The target is an AsnC/Lrp ligand binding domain-containing transcription regulator from Sulfolobales.

Target sequence: MPVKAYILVVTAVGKETDVANSIKRINGVKEANPVYGEYDVVAEIVTDSLDELNKVISQIRKDPSILRTVTLIVM

Starting antibody Fv, numbered sequentially along each chain: VH: EVQLLESGGGLVQPGGSLRLSCAASGFTLSSYFMMWVRQAPGKGLEWVSSINRYDGSTFYADTVKGRFTISRDNSKNTLYLQMNSLRAEDTAVYYCARVPSGGLFALDYWGQGTLVTVSS VL: QSALTQPASVSGSPGQSITISCTGTSSDVENLDFASWYQQHPGKAPKLMIYDVSKRPSGVSNRFSGSKSGNTASLTISGLQAEDEADYYCSSDDSGGNPVFGTGTKVTVL

Predicted starting complex, target first:
């Protein structure tokens, strides 16, 4: 059963596009875009399990240009 | 039985072009994140290019960016690497490889490789 | 400089255990949480031996085990056999999501 989530990302100033591109390189990331508003990047993640989702989130958070994230898991 | 079979390698002069093919069997290519990895004679493994299974986004090592293009043809279940403006440094065995579903990084199946030699 | 450093060679006698280290040497490859290991015999394609630091794919002998401590991942081969003589590569992603392979280790079995 696939798991779907959105991750909302706040980046360091000027790093939005670089962070979006880095996120897209990770297996499980369906889409990642720089956006205007309170957050700087929105990504859609699809994995086979919650364990795999946690691994993707952990890899995303390793980028030092990311200041904070919020994960929204689809019901 | 998952299989990957590369072809299209050969001898080419600097500045030349080659297109590598990787025929997949035993699985649907477009369902997996796919990569090209190369190995120069007597050297280690080097990632070359990747294609995302969902939106088809492509990524390249800095050493090949602007010269190489990864693509796939889902109707033929085949991955490609178009290599232009070839240099001596591109001489290597080229492997296609599959990332398993849901993994962050691992290459669970590799082809046998195809040799590209760039020489005057 | 390479982001993942391995010893150039490791040797052991049949039946012994050996360990191959893989160390992240830059801020881009810290905390090898998802390290993988590949075995490559001469003239052959690499074969996945370990993923996710310590997990074995189906068909890989339990003589192969993986671990990590800090920014160093380790592959241990117990009960060393002649067929284990090969090159071994670790791999992980850098902070930008790009795959990185270690420098490679030649294992020699006496």
């Amino acid at each position: 059963m696939p798991v779907k989530a959105y991750i909302l990302v706040v980046t360091a100033v000027g790093k939005e596009t670089d962070v979006a591109n880095s996120i897209k390189r990770i297996n499980g990331v369906k889409e990642a875009n720089p956006v205007y508003g309170e957050y700087d990047v929105v990504a859609e993640i699809v994995t086979d399990s919650l364990d795999e989702l946690n691994k993707v989130i952990s890899q995303i958070r390793k980028d030092p240009s990311i200041l904070r994230t919020v994960t929204l898991i689809v019901m | 039985e998952v299989q990957l079979l590369e072809s299209g390698g050969g001898l080419v002069q600097p500045g030349g072009s080659l297109r590598l093919s990787c025929a997949a069997s035993g699985f649907t290519l477009s369902s997996y994140f796919m990569m090209w990895v190369r190995q120069a004679p007597g050297k280690g493994l080097e990632w070359v290019s990747s294609i995302n299974r969902y939106d088809g986004s492509t990524f390249y090592a800095d050493t090949v960016k602007g010269r190489f293009t990864i693509s796939r043809d889902n109707s033929k279940n085949t991955l490609y690497l178009q290599m232009n403006s070839l240099r001596a440094e591109d001489t290597a065995v080229y492997y296609c490889a599959r990332v398993p579903s849901g993994g962050l990084f691992a290459l669970d199946y590799w082809g046998q490789g195809t040799l590209v030699t760039v020489s005057s | 400089q390479s982001a993942l450093t391995q010893p150039a060679s490791v040797s052991g006698s049949p039946g012994q255990s050996i360990t191959i280290s893989c160390t992240g040497t830059s801020s881009d490859v810290e905390n090898l949480d998802f390290a993988s290991w590949y075995q490559q015999h001469p003239g052959k394609a690499p074969k996945l031996m370990i993923y996710d630091v310590s997990k074995r794919p189906s068909g890989v002998s339990n003589r192969f085990s993986g671990s990590k401590s800090g920014n160093t991942a380790s592959l241990t081969i117990s009960g060393l056999q002649a067929e284990d003589e090969a090159d071994y590569y670790c791999s992980s992603d850098d902070s930008g999501g790009n795959p990185v392979f270690g420098t490679g280790t030649k294992v020699t079995v006496l």

All structures and binding effects here come from computational prediction, not from measurement.

## Round 1: VL G96->M

VL G96, in CDR-L3, only grazes S22 and R25 on a target helix. Once G96->M is introduced, the antibody becomes a tighter predicted binder, and this design is the new baseline.

The methionine lies just as lightly against those residues, while VH S57 gains a hydrogen bond to target K24. Local contacts do not explain the gain, though replacing a flexible glycine may steady the loop.

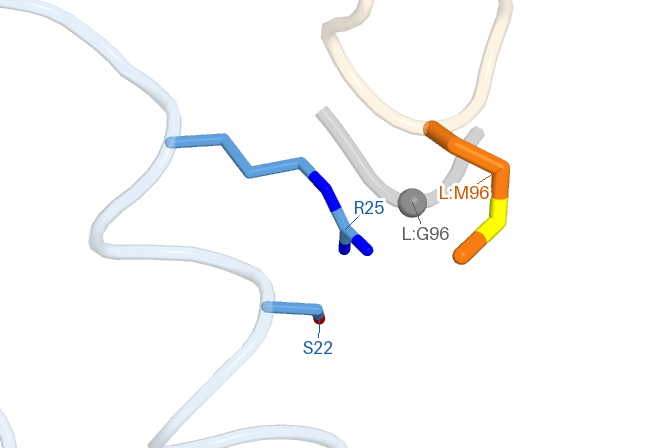
VL G96->M near target S22 and R25, with the old side chain gray, the new one orange and target residues blue. Here and below, any dashes link polar atoms that lie close in one sampled model; some don't hold up in repeat predictions, and the text doesn't count them.

## Round 2: VH R53->S

VH R53, in CDR-H2, makes only glancing contact with target N27. If you make R53->S, predicted binding goes down, so the baseline stays.

Serine has no steady target contact. VH G102 gains a backbone hydrogen bond with target D48 and VH F105 packs on target V56, but the bond from VH S57 to target K24 disappears. The arginine may help position the loop despite touching little itself.

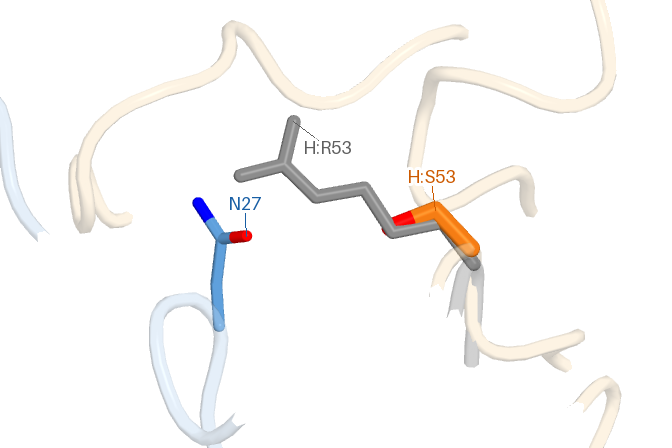
VH R53->S beside target N27.

## Round 3: VH Y54->E

The ring of VH Y54 rests on target V29 and K30, where a loop enters a strand. With Y54->E, the design likely ranks below the baseline as a binder, and the change is dropped.

Glutamate packs on K30 and forms a salt bridge with it, and VH R53 bonds to the backbone of target V46. However, the V29 packing and the bond from VH S57 to target K24 are lost. An exposed charge pair probably cannot replace the ring's broad contact.

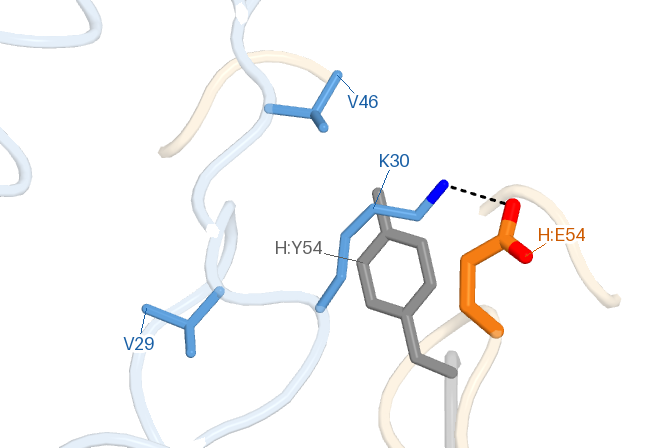
VH Y54->E with target V29, K30 and V46.

## Round 4: VL N31->D

VL N31, in CDR-L1, brushes target K62. For the binder carrying N31->D, the predicted association is on par with the baseline, which keeps its asparagine.

Aspartate does form a salt bridge with K62. The attraction may be offset by the cost of pulling water away from both charges.

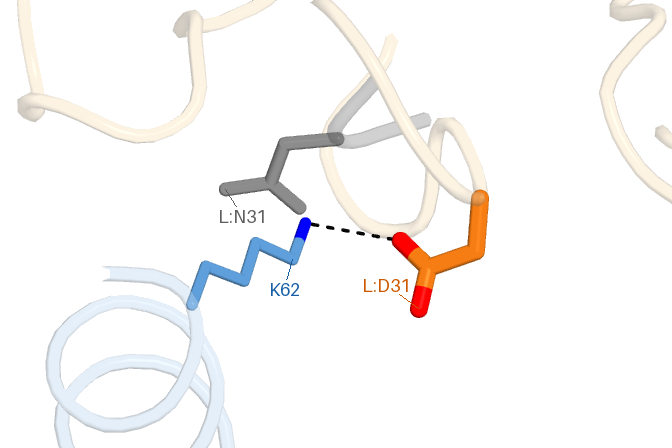
VL N31->D near target K62, with the old binder laid onto the new pose.

## Round 5: VH N52->W

VH N52, in CDR-H2, hydrogen bonds to the backbone of target K24. The modeled complex suggests that N52->W greatly loosens binding, and it is discarded.

The antibody can no longer be placed with confidence, so new contacts cannot be assigned. Tryptophan is probably too bulky for a site where a short polar side chain approaches the target backbone.

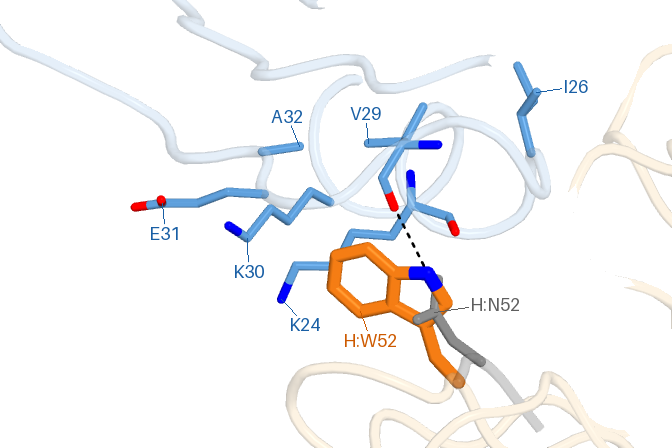
VH N52->W with target K24, I26, V29, K30, E31 and A32.

## Round 6: VH F33->S

VH F33, in CDR-H1, packs against target R25 and N27. Once F33->S is introduced, the antibody is predicted to bind far more weakly, and phenylalanine stays.

No reliable binding arrangement emerges. Aromatic rings lie well against the flat ends of arginine and asparagine side chains, and serine likely offers too little surface to replace that support.

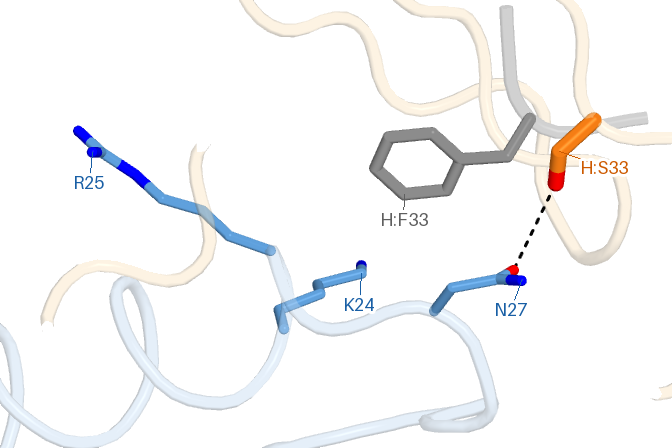
VH F33->S with target K24, R25 and N27.

## Round 7: VH F59->M

VH F59, in CDR-H2, lies against target K24 and R25. If you make F59->M, predicted binding falls sharply, so the baseline is unchanged.

Again the placement is too uncertain to read contacts from. Methionine is also hydrophobic, which suggests that these long, positive side chains need something more specific, perhaps a rigid aromatic face.

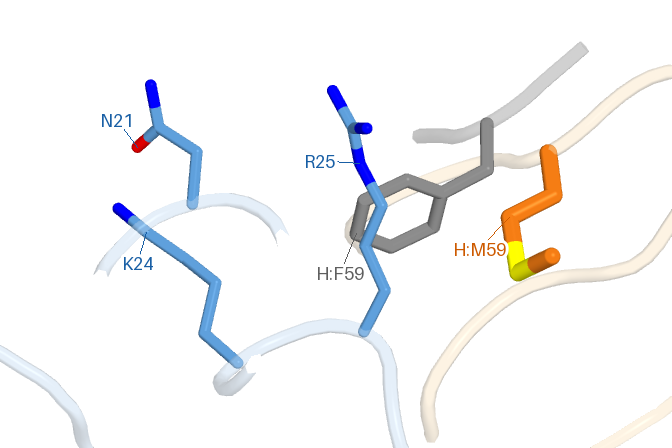
VH F59->M with target N21, K24 and R25.

## Round 8: VH S101->N

VH S101, in CDR-H3, sits in slight contact with target D48. With S101->N, the design likely ranks alongside the baseline as a binder, and serine is retained.

Asparagine engages D48 no more closely, and VL F34 loses its packing on target Q59. This peripheral site seems to tolerate another small polar residue without rewarding it.

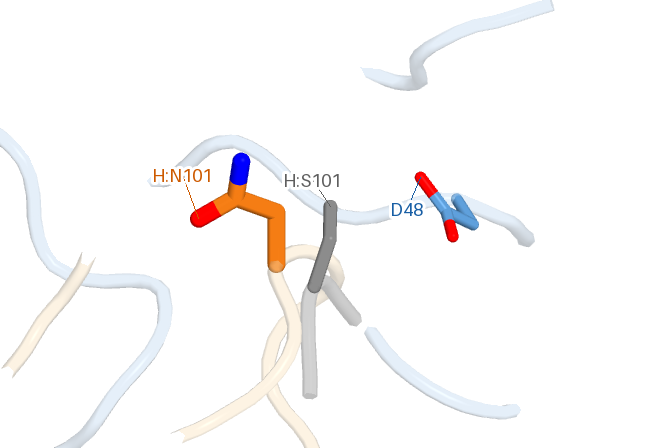
VH S101->N beside target D48.

## Round 9: VL F34->E

VL F34, in CDR-L1, packs on K55 and Q59 along a target helix. For the binder carrying F34->E, the predicted association matches the baseline, so the change is not adopted.

Glutamate gives up that packing and makes a salt bridge with target K62. The exchange appears roughly even, suggesting that this ring is replaceable.

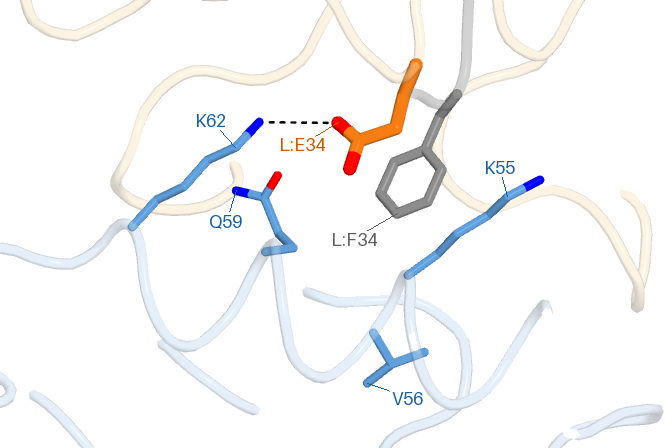
VL F34->E with target K55, V56, Q59 and K62.

## Round 10: VH F33->G + VH S57->N + VH G102->S

In the baseline, VH F33 packs on target R25 and N27, VH S57 hydrogen bonds to target K24, and VH G102 skims target N27, D48 and E52. The modeled complex suggests that the combined changes loosen binding, and none is kept.

The antibody shifts on the target. VH G33 scarcely reaches N27, VH N57 bonds to the backbone of target V29, and VH S102 packs on target T47. New contacts include a salt bridge from VH R53 to target D48. Lost are the VH D55 salt bridge to target K24 and the backbone hydrogen bonds from VH P100 to target N27 and VL D94 to target Q59. Removing the ring is a plausible cause given round 6, but the effects cannot be separated.

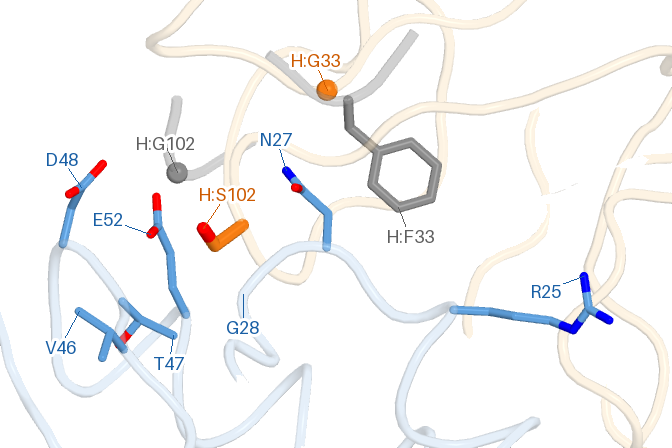
VH G102->S and VH F33->G with target R25, N27, G28, V46, T47, D48 and E52.

## Round 11: VH S101->I

VH S101 still only grazes target D48. Once S101->I is introduced, the antibody becomes a weaker predicted binder, and the baseline stands.

Isoleucine makes similarly faint contact, so the contacts offer no explanation. Since asparagine is tolerated, a branched hydrophobic group may suit this loop or its acidic neighbor poorly.

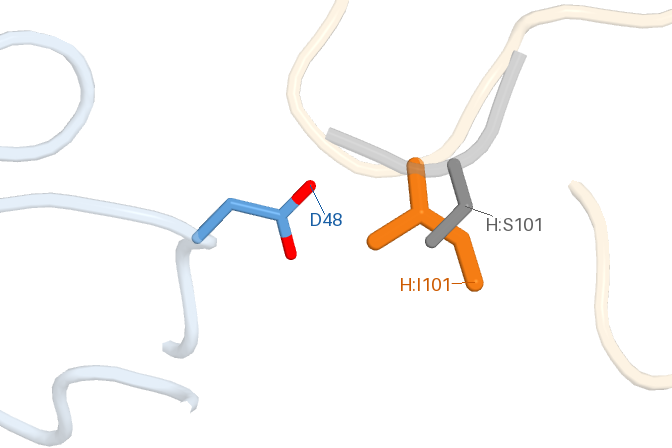
VH S101->I beside target D48.

## Round 12: VL G97->A

VL G97, in CDR-L3, lightly touches target R25 and Q59. If you make G97->A, predicted binding goes up, and this becomes the baseline.

Alanine packs on target R25, I26 and Q59, and the VH G103 backbone gains a hydrogen bond to target E52. The added methyl group probably fills a small gap between the target's helices, and may also stiffen the loop.

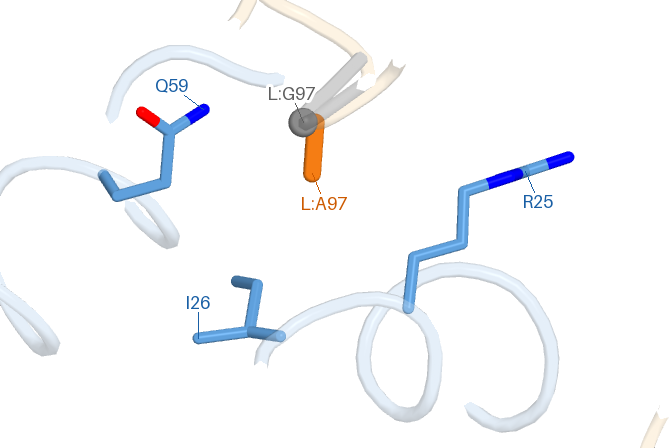
VL G97->A with target R25, I26 and Q59.

## Round 13: VH G102->L

VH G102 now hydrogen bonds through its backbone to target N27. With G102->L, the design likely ranks below the baseline as a binder, so glycine remains.

Leucine packs on target D48 and VH L104 on N27, but the backbones of VH G102, G103 and L104 lose their bonds to target N27 or E52. VL F34 also leaves target Q59, and VL D52 comes near the like-charged target E52. A side chain here likely distorts CDR-H3, which also fits the serine result in round 10.

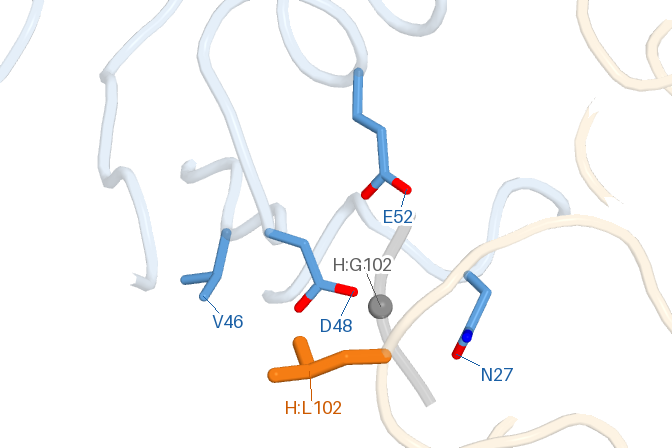
VH G102->L with target N27, V46, D48 and E52.

## Round 14: VL F34->Q

VL F34 still rests on target K55 and Q59. For the binder carrying F34->Q, the predicted association is favored over the baseline, and the change carries forward.

Glutamine packs only on K55, so added contact cannot explain the result. A neutral polar group may suit this polar surface better than a ring, while retaining the K55 packing that glutamate lost on an earlier baseline.

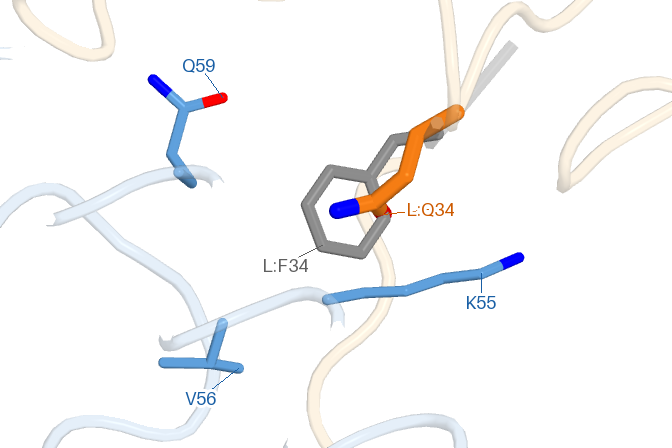
VL F34->Q with target K55, V56 and Q59.

## Round 15: VH F33->Y + VH N52->D + VL D93->H

VH F33 packs on target R25, I26 and N27, VH N52 bonds to the backbone of target K24, and VL D93, in CDR-L3, hardly touches target Q59. The modeled complex suggests that these changes together tighten binding, and all are kept.

VH Y33 still packs on R25 and N27 and adds a hydrogen bond to the R25 backbone. VH D52 forms a salt bridge with K24, and VL H93 packs on Q59. Elsewhere, VH R53 bonds to target N27 and the VL M96 backbone to target S22. Keeping the ring at VH 33 and the small size at VH 52 while adding polar interactions may help, but no single change can be credited.

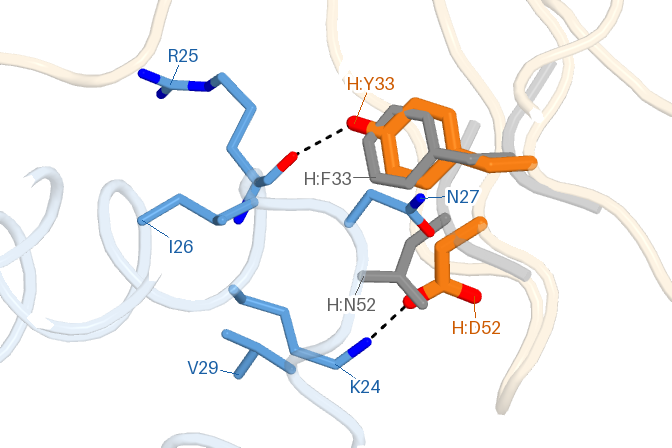
VH F33->Y and VH N52->D with target K24, R25, I26, N27 and V29.

## What the predictions favor

The best design carries VH F33->Y + VH N52->D + VL F34->Q + VL D93->H + VL G96->M + VL G97->A. Its interface is confidently modeled, and it is predicted to bind far better than the starting antibody.

Final sequence: VH: EVQLLESGGGLVQPGGSLRLSCAASGFTLSSYYMMWVRQAPGKGLEWVSSIDRYDGSTFYADTVKGRFTISRDNSKNTLYLQMNSLRAEDTAVYYCARVPSGGLFALDYWGQGTLVTVSS VL: QSALTQPASVSGSPGQSITISCTGTSSDVENLDQASWYQQHPGKAPKLMIYDVSKRPSGVSNRFSGSKSGNTASLTISGLQAEDEADYYCSSHDSMANPVFGTGTKVTVL

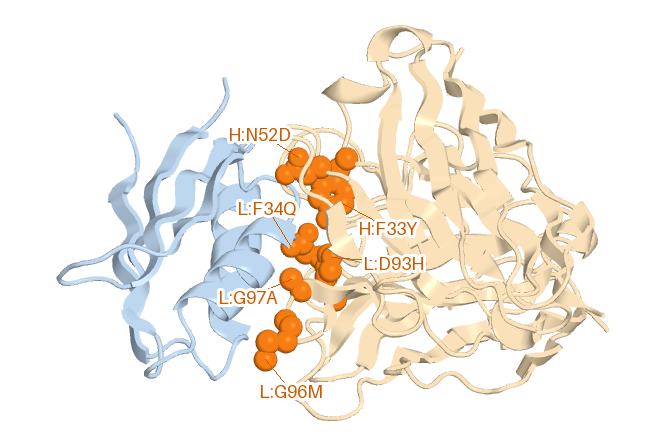
The final complex, with the target pale blue, the binder pale orange and side chains that differ from the start as orange spheres.

The predictions center on target K24 through K30. They favor aromatic rings at VH 33, 54 and 59, and a short polar or acidic residue at VH 52 facing K24. Target N27 is met by VH R53 and by the CDR-H3 backbone, with glycine preferred at VH 102.

On the light chain, they favor methionine at VL 96, alanine at VL 97 against target R25, I26 and Q59, and glutamine at VL 34 against target K55.

They disfavor removing those VH rings, crowding VH 52, shortening VH R53 to serine, and placing bulky hydrophobic residues at VH 101 or 102. A new salt bridge is not enough by itself: those to target K62 bring no predicted gain, and the one to K30 does not make up for the lost tyrosine.